# A nanobody against a Eubacteriales transcriptional regulator

A glutamate sits in a loop on this target, a negative charge right beside a patch of leucines and phenylalanine. The protein is a predicted transcriptional regulator from Eubacteriales, and the binder is a nanobody, numbered sequentially along its chain.

Target: MNFDSKIPIYLQLHNHFQKLILSGELAPGMPIPSFRKIASEAQVNTNTVQRAMISLVHEGLVGKETGKGYSVIKDQEKIMYRRQELVQYTTKQFLHAMKALGYDRQQIIEVVFQYSNDNSDYGFENRIPTKGKLAER

Starting nanobody: DVQLVESGGGLVQPGGSLRLSCAASESISILYSMAWYRQGPGEQRELVAVILPFGTTDYADSVKGRFTISRDNAKNMVYLLMSNLRPEDTAVYYCNRRRSNPWGQGTQVTVSS

Co-folded model of the target and the binder:
């Protein structure tokens, strides 16, 4: 992986795995590979990987069972709720920054329309059904 | 950002096979998803195949059983083996690391008699 030198490596690993879980690329209940394997692939020490995984446990996205390795949590509702929280937080931060630059609502919409031309990579809705509803396909 | 160069496209008859290649400018770790997309004339780009972190694969229903995605991390390569090609597979094919990466030029696949 290419790491930003301005950000702690363990936090970048945390954010990477967080996005994989929240996007559904790592499915609910999926086993996490050994810390040694991840450390080799990311070219970091195993203590850095361990710190990232512990922080994912504290966030509630990764679980550990005694005598077993780490895995993505099985509770799809928790994953969807956490995803919604991150979307809301990120949207608020974006709007705040744009308003600080003097953009009004209509100007923000126009900028988003102008720059949001990706039509193909919308994520994992097919893999994480909502409670009381079937996921659309 | 990773630079991606697609190759291996061409003109092929229905029922034929092609192997597409994607060369990356940087290491493609098993920590990333890699995917093939395609875009037909006047159509939106669609996801065709994905290789998820740590090797799980998935495919669009229209290509299941005919297409195989793979990667060689030592060579920084991603492949799409296409078999039993049909005219509706005609498109420009793109590889990409999912999320937040620029598109390459793609490689044209044309399936016609």
């Amino acid at each position: 992986m290419n790491f930003d030198s301005k950000i702690p490596i363990y936090l970048q690993l945390h954010n990477h795995f967080q996005k994989l879980i929240l996007s559904g690329e790592l499915a609910p209940g999926m086993p996490i590979p050994s810390f040694r394997k991840i450390a080799s692939e990311a070219q970091v020490n195993t203590n850095t990987v361990q710190r990232a995984m512990i922080s994912l446990v504290h966030e509630g996205l990764v679980g550990k069972e005694t005598g077993k390795g780490y895995s993505v949590i099985k509770d799809q509702e928790k994953i969807m709720y956490r995803r919604q929280e991150l979307v809301q937080y990120t949207t608020k931060q974006f709007l705040h920054a744009m308003k600080a630059l003097g953009y009004d609502r209509q100007q923000i919409i126009e900028v988003v329309f102008q720059y949001s031309n990706d039509n193909s990579d919308y994520g994992f809705e097919n893999r994480i059904p909502t409670k009381g509803k079937l996921a659309e396909r | 950002d990773v630079q991606l160069v697609e190759s291996g496209g061409g003109l092929v008859q229905p029922g034929g096979s092609l192997r597409l290649s994607c060369a990356a400018s940087e290491s493609i770790s098993i920590l990333y998803s890699m995917a093939w997309y395609r875009q037909g004339p006047g159509e939106q780009r669609e996801l065709v195949a994905v290789i998820l972190p740590f090797g799980t694969t998935d495919y669009a229903d229209s290509v299941k059983g005919r297409f195989t995605i793979s990667r060689d991390n030592a060579k920084n390569m991603v492949y799409l083996l296409m078999s039993n090609l049909r005219p509706e597979d005609t498109a420009v094919y793109y590889c990409n690391r999912r999320r937040s990466n620029p598109w390459g030029q793609g490689t044209q696949v044309t399936v016609s008699s």

All structures and affinities here are predictions, with no experiments behind them.

That glutamate is the target's E25, which the starting nanobody meets with S33, L52 and R99. The binder's P53 and F54 cover the hydrophobic patch, while CDR1 lies along the target's N-terminus, H16 and E41. Each mutant is built on, and compared with, the best design so far: the baseline.

## Around the target's E25

Q: What does R99→L do in CDR3?

A: Predicted affinity holds about level. The salt bridge to the target's E25 gives way to simple packing against it, and the pose shifts. That ion pair appears replaceable, but the baseline stays.

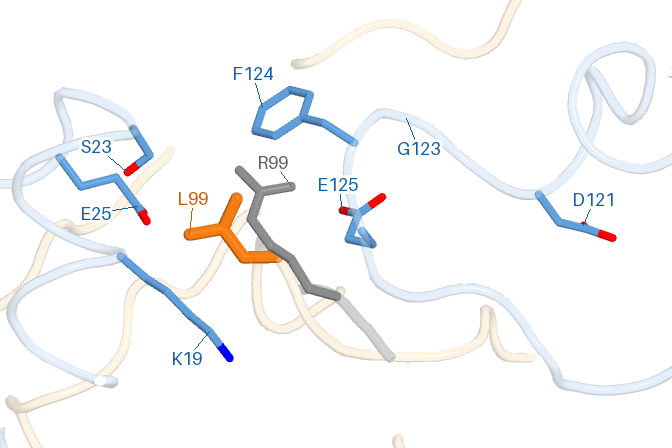
R99→L near the target's E25, with the old side chain in gray, the new one in orange and target residues in blue. Here and below, any dashes link polar atoms that lie close in one sampled model; the discussion ignores those that don't recur across predictions.

Q: How about E26→Q in CDR1 with R98→Q in CDR3?

A: Again, predicted affinity hardly moves. The binder's position 26 loses its hydrogen bond to the target's N2. R98 only grazes the target's E25 and G123, and in the shifted pose glutamine grazes just E25. Neither substitution is kept.

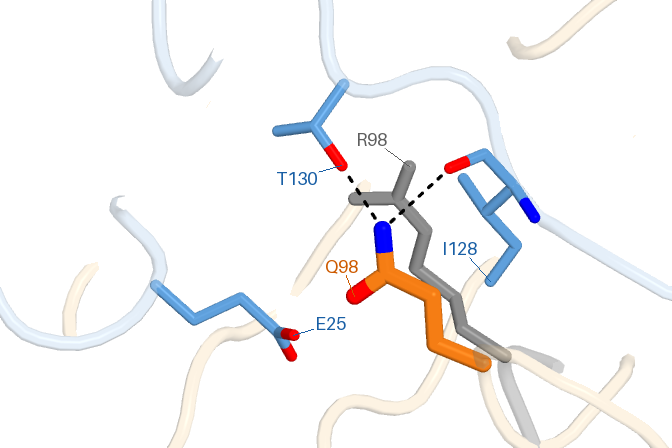
R98→Q with the target's E25, I128 and T130, the old binder overlaid on the new pose.

Q: What happens with L52→Y in CDR2?

A: Predicted affinity rises. Tyrosine keeps leucine's contact with the target's E25 and also reaches E125, packing against it and forming a hydrogen bond. The pose shifts, bringing the binder's L47, V50 and D58 against the target's F124. A longer, polar-tipped side chain seems to help recruit this second loop, and Y52 enters the baseline.

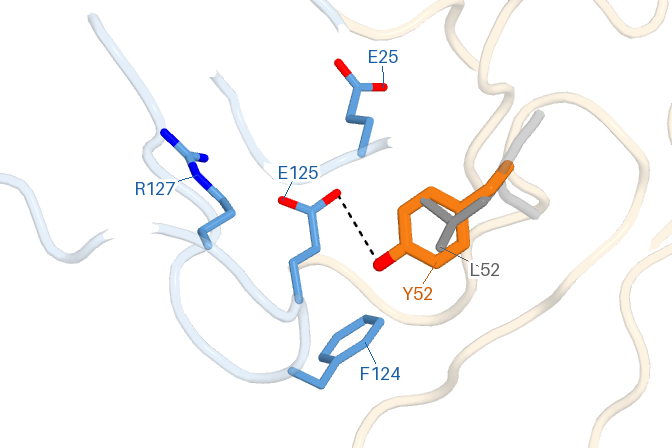
L52→Y with the target's E25, F124, E125 and R127.

## The target's loop around F124

Q: Does Y59→D in CDR2 make a difference?

A: Predicted affinity is essentially unchanged. The tyrosine only brushes the target's F124, and aspartate makes no lasting contact, so there is probably little to lose. The baseline keeps Y59.

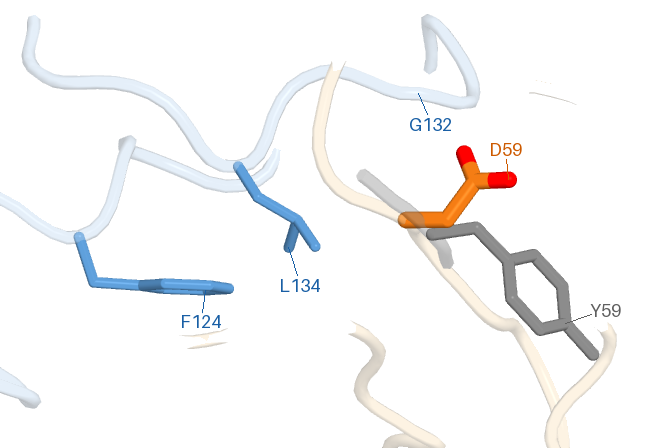
Y59→D with the target's F124, G132 and L134.

Q: And R98→Y in CDR3?

A: Predicted affinity rises. In the baseline pose, R98 forms salt bridges with the target's D121 and E125. Tyrosine instead lies against the target's E25 and G123 and hydrogen bonds to the F124 backbone.

Nearby, the binder's Y52 trades the target's E125 for R127, D58 pairs with that arginine, and R99 loses its salt bridge to E25. A ring fitted against the loop may be worth more than exposed ion pairs. Y98 is carried forward.

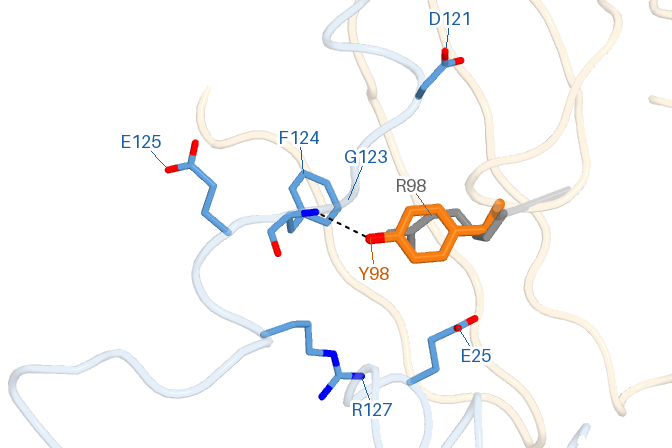
R98→Y with the target's E25, D121, G123, F124 and E125.

Q: What about N101→D, further along CDR3?

A: The predicted affinity stays much the same. Asparagine's faint contact with the target's D121 disappears, as does the packing of the binder's Y37 against the target's S120. This position looks peripheral, and the baseline stands.

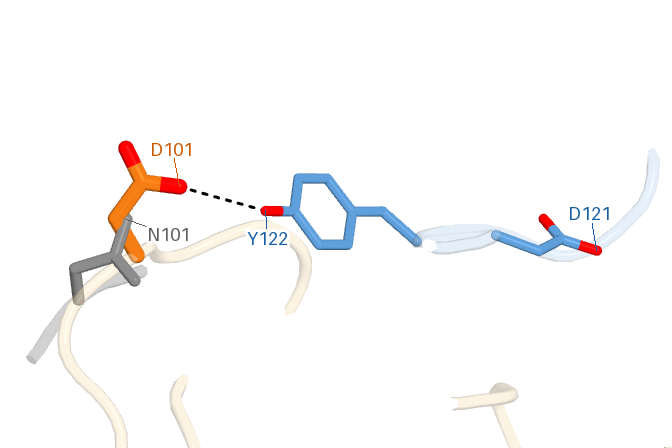
N101→D with the target's D121 and Y122.

Q: What follows from D58→N in CDR2?

A: There is no clear change in predicted affinity. Asparagine still rests against the target's F124 but gives up the salt bridge to R127. The binder's Y52 leaves that arginine, and both it and Y98 hydrogen bond to the target's E125, perhaps compensating. D58 remains.

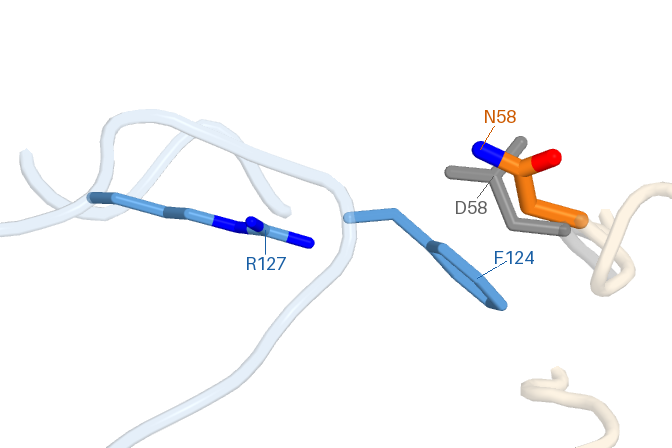
D58→N with the target's F124 and R127.

## The hydrophobic patch and its borders

Q: How does F54→Y in CDR2 fare?

A: Predicted affinity falls. Phenylalanine nestles among the target's F17, L26, M30 and P33, whereas tyrosine loses F17. Its hydroxyl probably suits this nonpolar pocket poorly. New CDR1 contacts with the target's K37 and E41 do not make up the loss, so F54 stays.

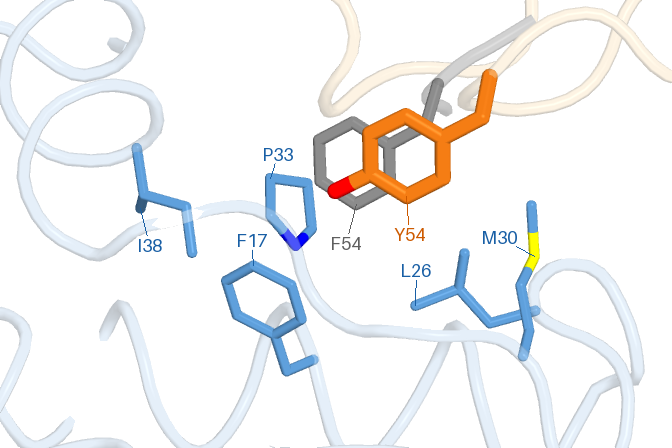
F54→Y among the target's F17, L26, M30, P33 and I38.

Q: What if S33→D in CDR1 is combined with Y59→R in CDR2?

A: Predicted affinity falls sharply, and the complex can no longer be modelled reliably. In the baseline, S33 hydrogen bonds to the target's E25, while Y59 only skims F124. Placing aspartate beside a glutamate is the likelier problem, though neither substitution is tested alone. Both are dropped.

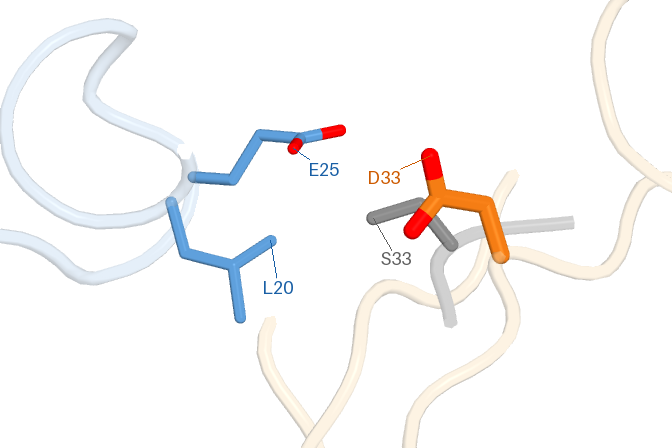
S33→D with the target's L20 and E25.

Q: What does S29→N do in CDR1?

A: Predicted affinity is about even with the baseline. Serine lightly touches the target's M1 and E41. Asparagine presses against E41 and hydrogen bonds to its backbone, while the binder's I30 gains contact with the target's K37. The contacts do not explain the lack of a gain, and S29 is retained.

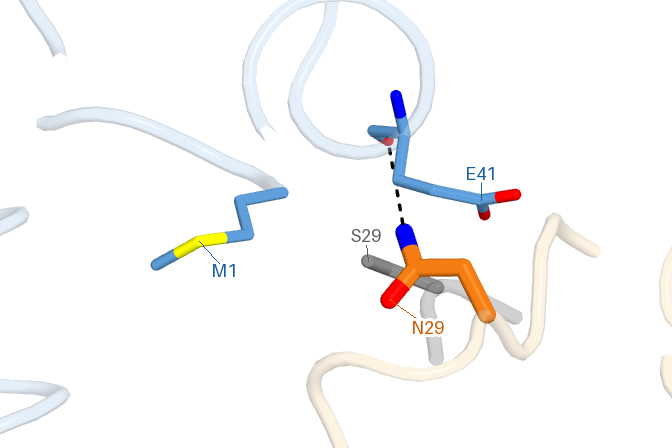
S29→N with the target's M1 and E41.

Q: And P53→L in CDR2?

A: A large fall in predicted affinity follows. Proline contacts the target's L20 and L26, but leucine keeps only L20. The binder's F54 also loses the target's F17, and D58 loses its salt bridge to R127, although CDR1 gains contacts. Proline's compact, rigid ring may shape the turn that seats F54. It stays.

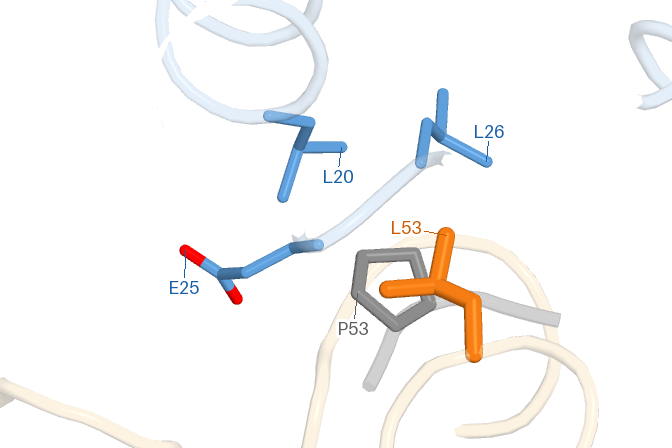
P53→L with the target's L20, E25 and L26.

## CDR3 and the target's S120 to F124

Q: What is the effect of R99→A?

A: Predicted affinity falls. Arginine now only skirts the target's S23, D121, Y122 and G123, and alanine sits against S120. Despite some new contacts nearby, the binder loses Y98's hydrogen bond to the target's F124 backbone and D58's salt bridge to R127.

Since leucine is tolerated in the starting design, bulk may matter more than charge here, though the baselines differ. R99 is kept.

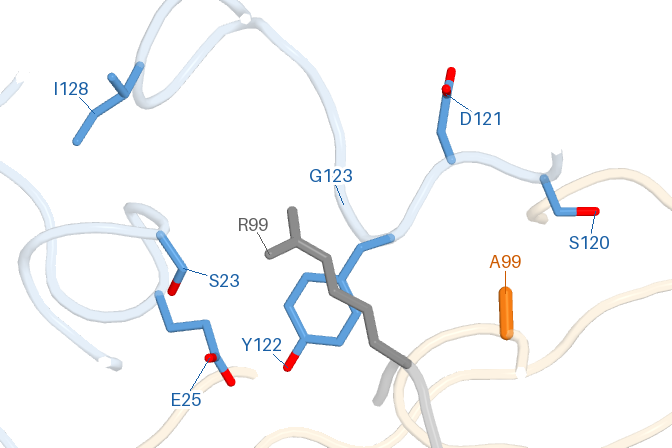
R99→A with the target's S23, E25, S120, D121, Y122 and G123.

## Where CDR1 and CDR2 meet the target

Q: What comes of I30→T in CDR1 together with N101→D in CDR3?

A: Predicted affinity rises. Threonine preserves isoleucine's packing against the target's E41 and adds a hydrogen bond to it, while D101 has no steady partner. The binder's Y37 and W103 settle against the target's Y122, and contacts with S120 are lost.

N101→D alone makes little difference on this same baseline, which points to threonine, whose hydroxyl suits a carboxylate neighbor. Both substitutions are carried forward.

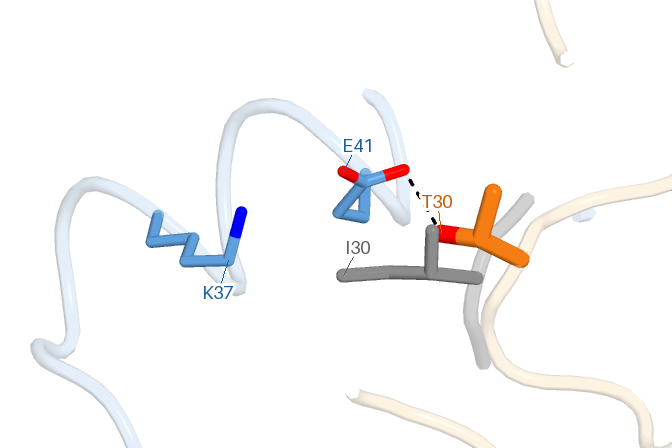
I30→T with the target's K37 and E41.

Q: How about T30→I in CDR1 with Y52→E in CDR2?

A: Predicted affinity falls steeply, with no dependable binding pose. Isoleucine cannot make threonine's hydrogen bond to the target's E41, and glutamate replaces a ring lying against the target's E25. This mutant differs from the earlier N101→D mutant only by Y52→E, so that substitution is implicated, probably through repulsion from E25. The baseline holds.

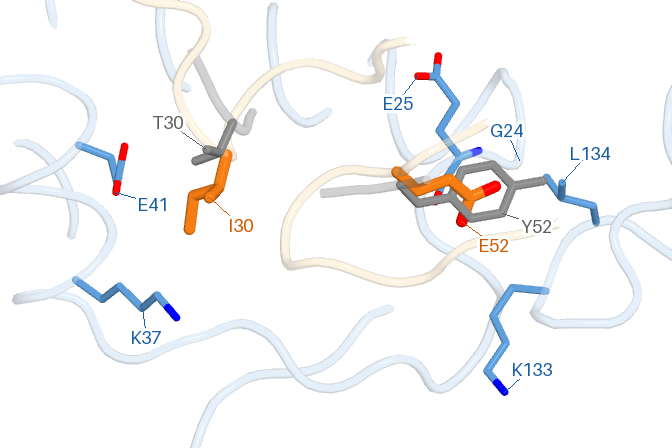
Y52→E and T30→I with the target's E25, K37 and E41.

Q: What happens with Y32→F in CDR1 and F54→L in CDR2?

A: The fall in predicted affinity is large, and the model finds no convincing placement. Baseline Y32 rests against the target's M1 and H16, while F54 spans F17, L26, M30, P33 and I38. Leucine may underfill that pocket, or Y32's hydroxyl may matter, and this pair cannot separate the two. Neither is kept.

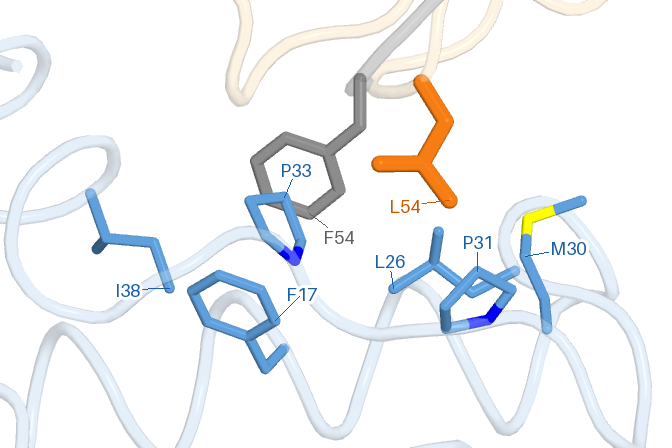
F54→L among the target's F17, L26, M30, P33 and I38.

## What this target wants

The best design carries I30→T, L52→Y, R98→Y and N101→D. Its predicted affinity is far above that of the start, and its interface is modelled with confidence.

Final nanobody: DVQLVESGGGLVQPGGSLRLSCAASESISTLYSMAWYRQGPGEQRELVAVIYPFGTTDYADSVKGRFTISRDNAKNMVYLLMSNLRPEDTAVYYCNRYRSDPWGQGTQVTVSS

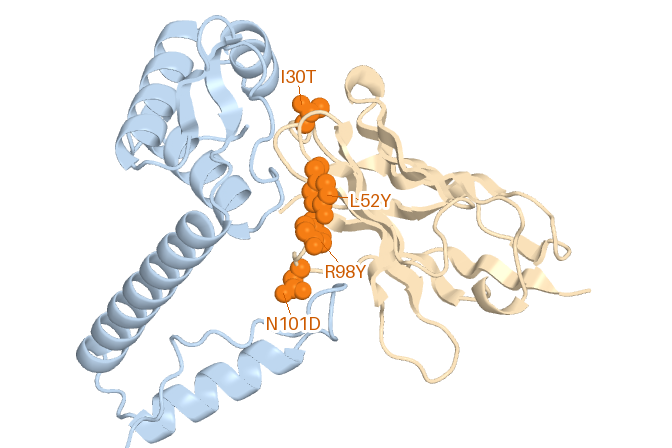
The final complex, with the target in pale blue, the binder in pale orange and side chains that differ from the start as orange spheres.

The predictions favor a rigid P53 against the target's L20, followed by a nonpolar F54 in the pocket around F17. Near the target's glutamates, they favor neutral, hydroxyl-bearing side chains: S33, Y52 and Y98 around E25, and T30 at E41.

The binder's L31 and Y32 cover the target's M1 and H16, while framework residues Y37, L47, A60 and W103 support the target's Y122 to F124. Binder position 99 seems to need some bulk, whereas 29, 58, 59 and 101 each tolerate a polar replacement.

The predictions argue against acidic side chains facing the target's E25, a hydroxyl on the binder's ring at 54, and leucine in place of the proline before it.